# Substitutions in a minibinder against a cyanobacterial HicB-like antitoxin

The target was a HicB-like antitoxin domain-containing protein from Cyanophyceae.

Target sequence: MPTLFFLVIIIKQIIYKTIMKGELTAIIEAAEEGRYWAICREIPGANGQGETIEEAKKSLKSAIQLIFEDRLADIDRGLPKNAIKETISIP

Starting minibinder: SKEAQEVKELTLKQIEKLLKGLKEFAKEPHVDKKRAQEIRNMLKELYNIVENAVGKDRSYFVQQLMKLLDILDELQDLIAQQRERKEAAEAAN

The two are predicted to dock like this:
């Protein structure tokens, strides 16, 4: 039986996996200079821009990926002192 | 669909109950094992709900998952904070 702390991490990991394997909604607006701005309905703070709609979507996708990478890098904050953290090599 | 709406409503109710219980847990640094087990059971139920709801009402469901992530971040901090208070109290005797 995992501790409460470890169980929270496991649930967060499954949630990230669930969000990242599905589709998200881009809302795109044409800017005055002929560029495009994009936000993601589901992910607050994610935005992108580009010279075309496709570029704005790619920019938004990269912003979303960065947001999740940052959150995953911090996933184990508050780890108890008696926890053991080891590196495993995957060939 | 009606099934996707039902999953959304159950997920929100479970999240609210879980957060309330865990905030009470964080206020009492020496909560007994019975309450801790109740919280574990709620987390296991949420795990199953999240795992089985993939592919339903996607946009709304993903928005709820983002809220759940924020609440789980808060929960993680509360658990760590409670542990630190307990360790500090034991060190001070």
């Amino acid at each position: 039986m995992p501790t409460l702390f470890f169980l929270v991490i496991i649930i967060k990991q499954i949630i990230y996996k669930t969000i990242m394997k599905g589709e998200l909604t881009a809302i795109i607006e044409a800017a005055e200079e002929g560029r495009y701005w994009a936000i993601c309905r589901e992910i607050p703070g994610a935005n992108g821009q580009g010279e075309t709609i496709e570029e704005a979507k790619k920019s938004l996708k990269s912003a979303i990926q960065l947001i999740f990478e940052d959150r995953l890098a911090d996933i184990d904050r508050g780890l108890p002192k008696n926890a053991i953290k080891e590196t495993i090599s995957i060939p | 669909s009606k099934e996707a709406q039902e999953v959304k409503e159950l997920t929100l109710k479970q999240i609210e109950k879980l957060l309330k219980g865990l905030k009470e847990f964080a206020k009492e640094p020496h909560v007994d094992k019975k309450r801790a087990q109740e919280i574990r059971n709620m987390l296991k139920e949420l795990y199953n709900i999240v795992e089985n709801a993939v592919g339903k009402d996607r946009s709304y469901f993903v928005q709820q998952l983002m809220k759940l992530l924020d609440i789980l971040d808060e929960l993680q901090d509360l658990i760590a904070q409670q542990r630190e208070r307990k360790e500090a109290a034991e060190a001070a005797n």

All the structures and outcomes that follow are computed predictions, and none has been checked by experiment.

## Val62Thr/Ile79Tyr

Let's begin on the binder's third helix, where Val62 rested against the target's Ile19 and Glu42, and Ile79 against its Leu4 and Phe5. With threonine and tyrosine in their places, predicted binding was essentially unchanged, so the starting design remained the incumbent, our best so far. Threonine, similar in shape to valine, kept the same partners. Tyrosine kept only Phe5, and the binder's Arg58 lost its hold on the target's Gly22 and Glu23.

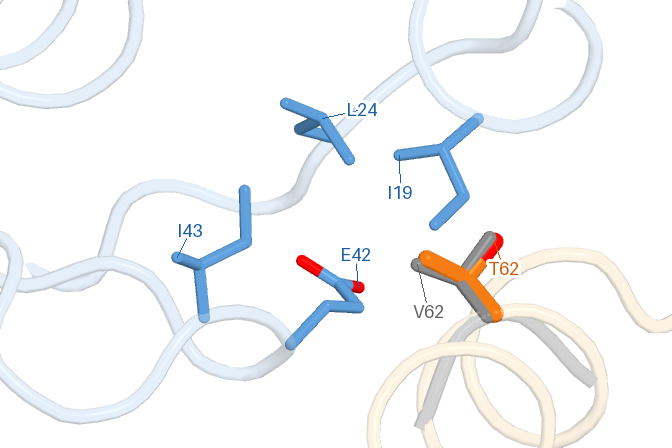
Val62Thr near the target's Ile19 and Glu42, with the old side chain in gray, the new one in orange and target residues in blue. The close-ups each come from a single predicted structure, whose polar contacts are dashed; only those that persist from model to model count as bonds in the text.

## Tyr47His/Met66Phe

Tyr47, on the binder's second helix, lay against the target's Ile10, Ile11 and Ile14. Met66, on the third, met the target's Ile19, Ile43 and Phe68. The paired substitutions were predicted to be tolerated, and the incumbent stayed. Histidine made no steady contact, while phenylalanine took over methionine's partners, suggesting that this greasy patch could accept another large hydrophobic side chain.

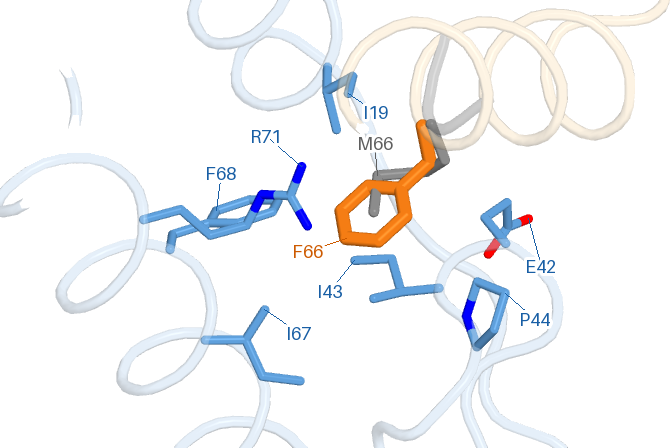
Met66Phe beside the target's Ile19, Ile43 and Phe68.

## Gln76Trp

Further along the third helix, Gln76 touched the target's Phe5 and hydrogen-bonded to its Lys12 and to the backbone of Ile75 and Arg77. Tryptophan here was predicted to be advantageous, and this variant became the incumbent. The ring lay against the target's Phe5, Val8, Ile9, Ile75 and Gly78. The pose also shifted, bringing the binder's first helix onto the target's Ile11, Ile14 and Thr18. Burying more hydrophobic surface probably made up for the lost hydrogen bonds.

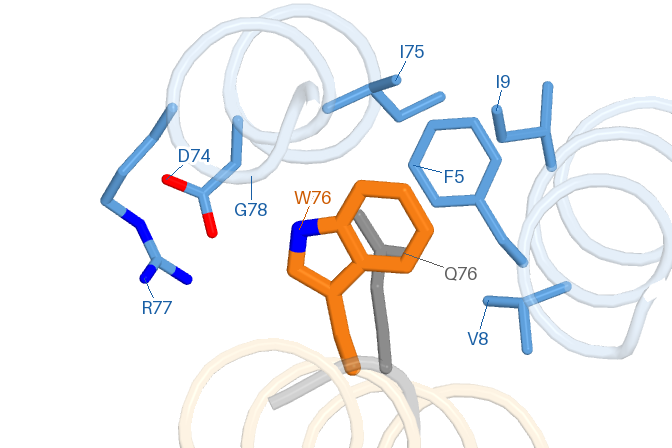
Gln76Trp among the target's Phe5, Val8, Ile9 and Ile75.

## Glu6Lys/Trp76Gln

This variant reversed the charge of Glu6, a first-helix residue with no steady target contact, and exchanged Trp76, in its hydrophobic patch, for glutamine. It was predicted to bind worse and was dropped. Gln76 regained its original contacts, Lys6 found none, and the pose shifted so that the binder's Leu10 and Gln14 lost their new contacts. Giving up the tryptophan's packing may have mattered, but we can't separate that from the charge reversal.

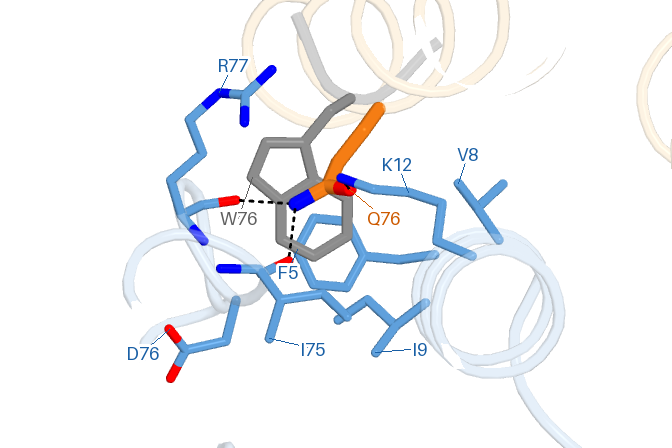
Trp76Gln near the target's Phe5, Val8, Ile9 and Lys12.

## Lys2Arg

Lys2, at the start of the binder's first helix, had no stable contact with the target. Arginine left predicted binding about the same, and the Trp76 incumbent stood. The new side chain kept the positive charge and likewise found no partner.

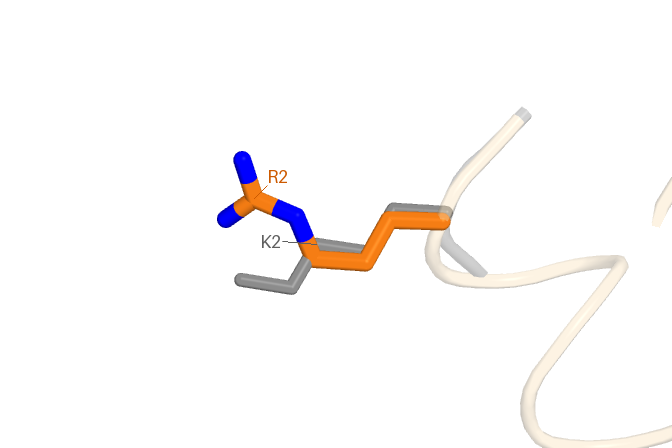
Lys2Arg, with no target residue near enough to show.

## Arg40Ile

In the starting design, Arg40 on the binder's second helix had reached the target's Pro2 and Leu4, but in the incumbent it held on to neither. Isoleucine was predicted to be tolerated and was not carried forward. It made no steady contact either, so presumably the interface had little to lose here.

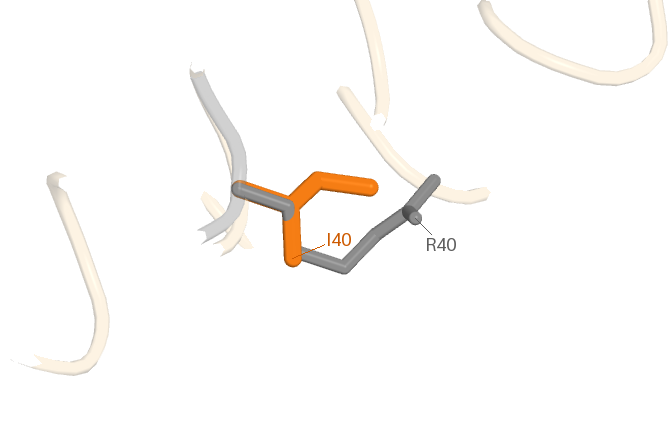
Arg40Ile, with no target residues close by.

## Leu72Glu

Now consider Leu72, on the binder's third helix, nestled against Val8, Ile11 and Lys12 of the target's N-terminal helix. Glutamate was predicted to be severely damaging, and the incumbent was kept. The binder no longer had a reliably modelled position on the target. Burying a carboxylate against valine and isoleucine probably cost more than the nearby lysine could repay.

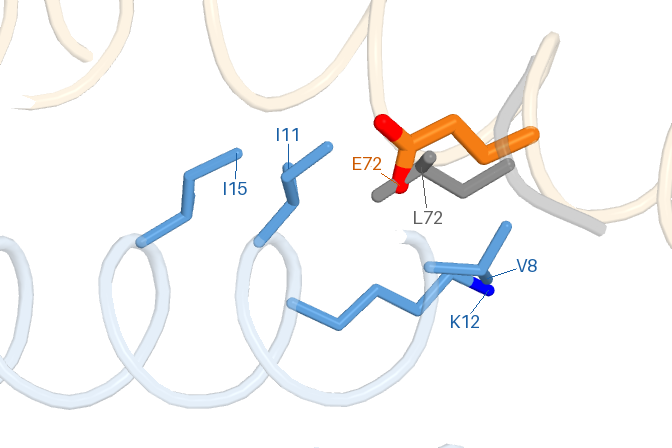
Leu72Glu facing the target's Val8, Ile11, Lys12 and Ile15.

## Phe25Tyr/Met66Ser

Phe25, on the binder's first helix, touched the target's Leu4, while Met66 covered its Ile19, Ile43 and Phe68. With tyrosine and serine substituted, predicted binding was reduced, and the variant was set aside. Tyrosine still reached Leu4. Serine hydrogen-bonded to the backbone of the target's Glu42 but gave up the hydrophobic packing that phenylalanine had preserved earlier. That loss is the likelier cause, although neither substitution was tried alone.

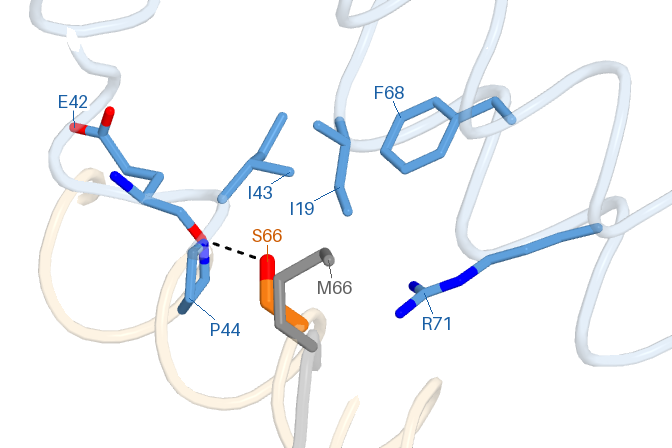
Met66Ser near the target's Ile19, Glu42, Ile43 and Phe68.

## Val54Lys

Val54 sat in the loop before the binder's third helix, without a steady target partner. Lysine was predicted to be neutral, leaving the incumbent in place. It found no partner itself, though the binder's nearby Asp57 gained a salt bridge to the target's Arg41. Exposed ion pairs compete with water, which may explain why this one added so little.

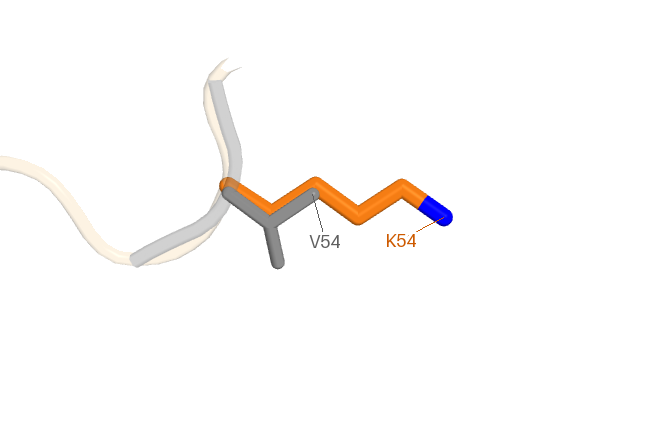
Val54Lys, with no target residue within range.

## Asp32Asn

Asp32 lay in the loop between the binder's first and second helices, also without a lasting target contact. When asparagine removed its charge, predicted binding was unchanged, and so was the incumbent. Asparagine did not engage the target either, so that charge seemed to matter little.

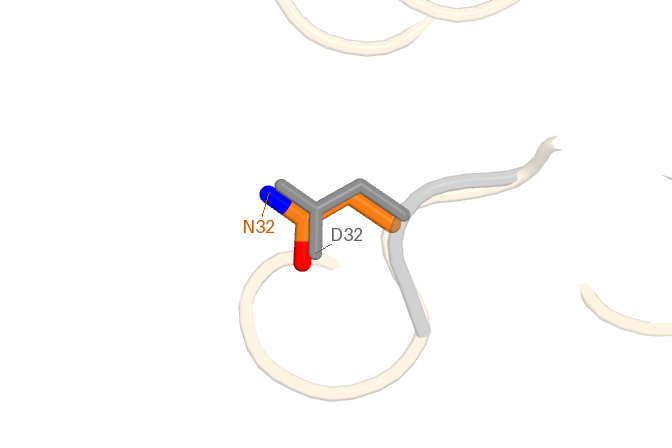
Asp32Asn, with no neighboring target residues to display.

## Glu28Asp/Trp76Gln

Here Glu28, a binder loop residue with no steady target contact, was shortened to aspartate. At the same time, glutamine replaced Trp76, which lay against the target's Phe5, Val8, Ile9, Ile75 and Gly78. Predicted binding was greatly improved, and this variant became the incumbent.

Gln76 now hydrogen-bonded to the target's Lys12 and Arg77 and to the backbone of Asp74 and Arg77. The binder's Leu69, Ile79 and Ala80 gained contacts with the target's Phe68, Gly78 and Arg77, respectively. Asp28 still had no partner.

Notice that the same return to glutamine had fared worse alongside Glu6Lys, so glutamine alone can't take the credit. Indeed, this sequence differed from the start only by Glu28Asp. Aspartate may have influenced the loop's shape and hence the fit, but its contacts offer no explanation.

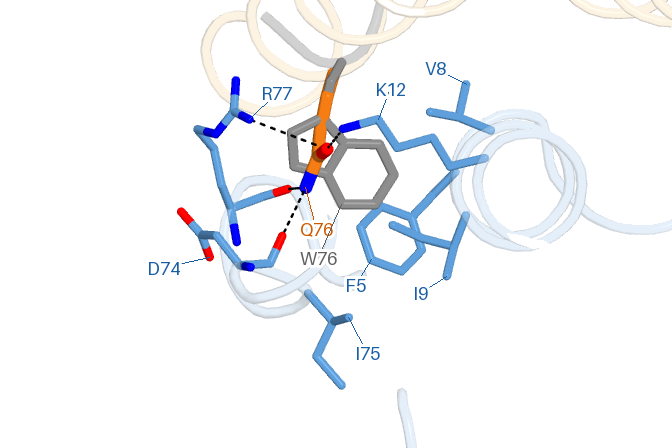
Trp76Gln near the target's Lys12, Asp74, Ile75 and Arg77.

## Glu87Asp

Near the end of the binder's third helix, Glu87 only grazed the target's Lys81. Aspartate was predicted to be tolerated, and the Asp28 incumbent stayed. The shorter side chain formed a salt bridge with Lys81, but at this edge of the interface the pair was probably too exposed to contribute much.

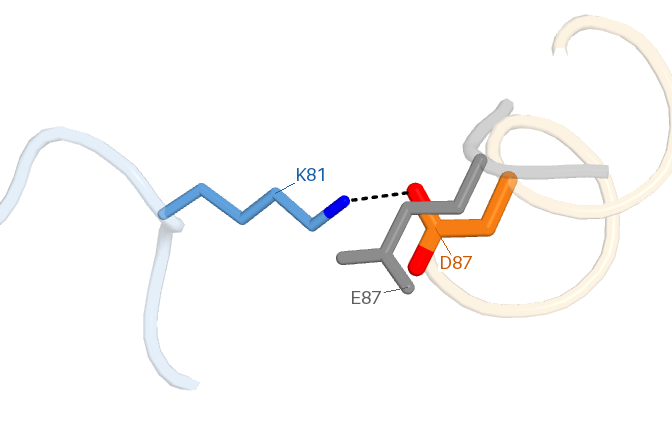
Glu87Asp beside the target's Lys81.

## Gln76Arg

The incumbent's Gln76 linked the target's Lys12 to its loop at Asp74 and Arg77 through hydrogen bonds. With arginine there, the binder was predicted to bind far worse, and glutamine was retained. Arginine did form a salt bridge with Asp74, but it brought positive charge close to Lys12. The binder's Asp77, Ile79 and Ala80 also lost contacts with the target's Arg77 and Gly78. Repulsion and a disturbed fit probably outweighed the new ion pair.

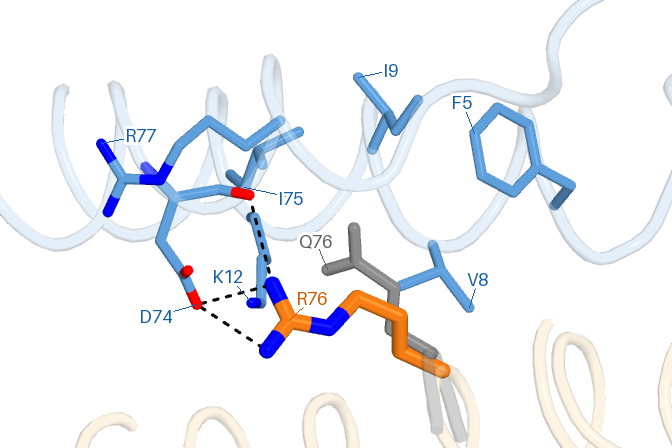
Gln76Arg among the target's Lys12, Asp74 and Arg77.

## Lys2Arg with Asp28 present

The binder's Lys2, still without a steady target partner, was again changed to arginine. This time the substitution was predicted to be damaging, and it was dropped. Arginine made no stable contact. Small changes appeared elsewhere, including loss of a hydrogen bond from the binder's Arg58 to the backbone of the target's Ile19, but they don't clearly explain the result.

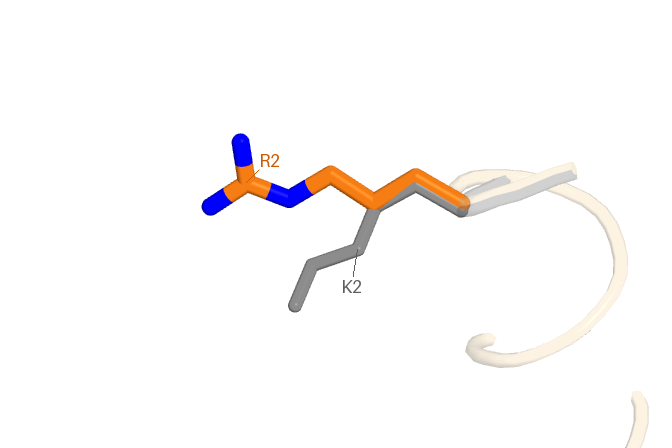
Lys2Arg, with no target residue close enough to appear.

## Leu72Ala

This variant trimmed the binder's Leu72, which lay against the target's Val8, Ile11 and Lys12, to alanine. Predicted binding was reduced, so leucine stayed. Alanine reached only Lys12, and although the binder's Leu18 picked up Val8, contacts with the target's Phe68 and Arg77 were lost elsewhere. The penalty was milder than with glutamate earlier, plausibly because leaving a gap costs less than burying a charge.

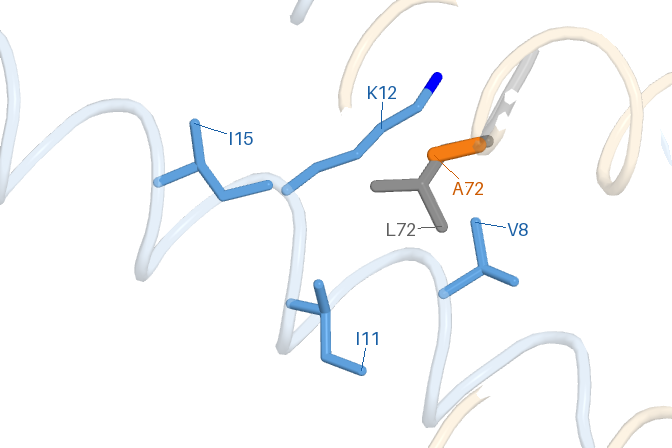
Leu72Ala facing the target's Val8, Ile11 and Lys12.

## Asp70Glu/Gln76Glu

On the binder's third helix, Asp70 formed a salt bridge with the target's Arg71, and Gln76 hydrogen-bonded to its Lys12, Asp74 and Arg77. Changing both to glutamate was predicted to be highly damaging, and the incumbent held. Glu70 lost Arg71. Glu76 paired with Lys12 and touched Phe5 but let go of the loop, and the salt bridge from the binder's Asp77 to the target's Arg77 disappeared. Unlike glutamine, glutamate cannot donate a side-chain hydrogen bond to a backbone carbonyl, though either substitution could have driven the loss.

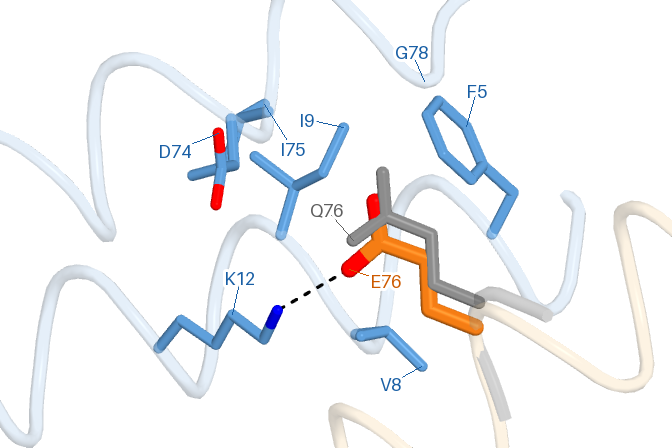
Gln76Glu near the target's Phe5, Lys12 and Asp74.

## Phe25Tyr/Leu72Glu

This variant added a hydroxyl to the binder's Phe25, beside the target's Leu4, and put glutamate in place of Leu72, against the target's Val8, Ile11 and Lys12. It was predicted to bind far worse and was discarded. No dependable binding arrangement emerged. Leu72Glu had done the same alone, so the buried charge was probably enough, and tyrosine did not rescue it.

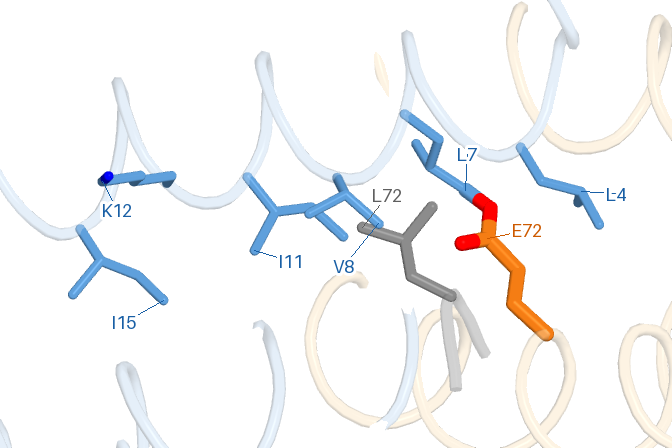
Leu72Glu near the target's Val8, Ile11, Lys12 and Ile15.

## What the predictions favor for this target

The best design overall was the Glu28Asp/Trp76Gln variant, whose only net change was Glu28Asp. It had a confidently modelled interface and was predicted to bind far better than the start.

Final minibinder: SKEAQEVKELTLKQIEKLLKGLKEFAKDPHVDKKRAQEIRNMLKELYNIVENAVGKDRSYFVQQLMKLLDILDELQDLIAQQRERKEAAEAAN

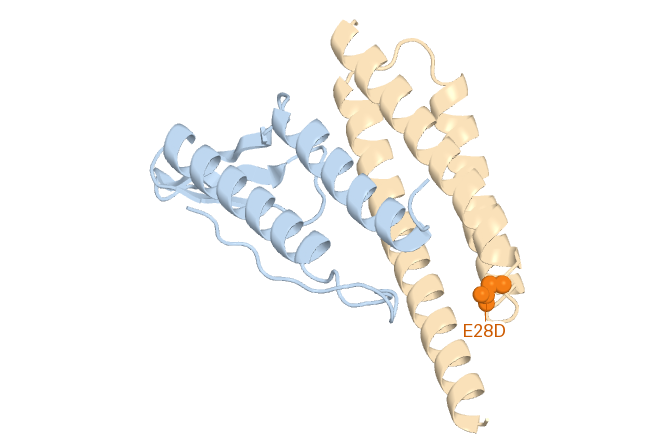
The whole final complex, with the target in pale blue, the binder in pale orange and the Glu28Asp side chain as orange spheres.

So what did this target ask of a binder? The predictions favored a hydrophobic stripe along its N-terminal helix, from Leu4 to Ile19. The binder's Val62, Leu65, Leu68, Leu72, Leu75 and Ile79 supplied this, helped by Leu10, Leu18 and Phe25 on the first helix. Position 72 called most clearly for a substantial nonpolar side chain. Position 66, facing the target's Ile19, Ile43 and Phe68, appeared to suit methionine or phenylalanine.

Beside that stripe, the binder's Asp70, Asp73 and Asp77 met the target's basic Lys12, Arg71 and Arg77, while the binder's Arg58 and Ser59 hydrogen-bonded to target loops. At position 76 the predictions favored an uncharged residue: tryptophan for packing or, in the best design, glutamine for hydrogen bonding, together with Asp28 in the loop.

Extra salt bridges at the rim brought no predicted gain. The changes to avoid were a charge or a small side chain at 72, arginine at 76 and, less certainly because they came in pairs, serine at 66 and glutamate at 70 or 76.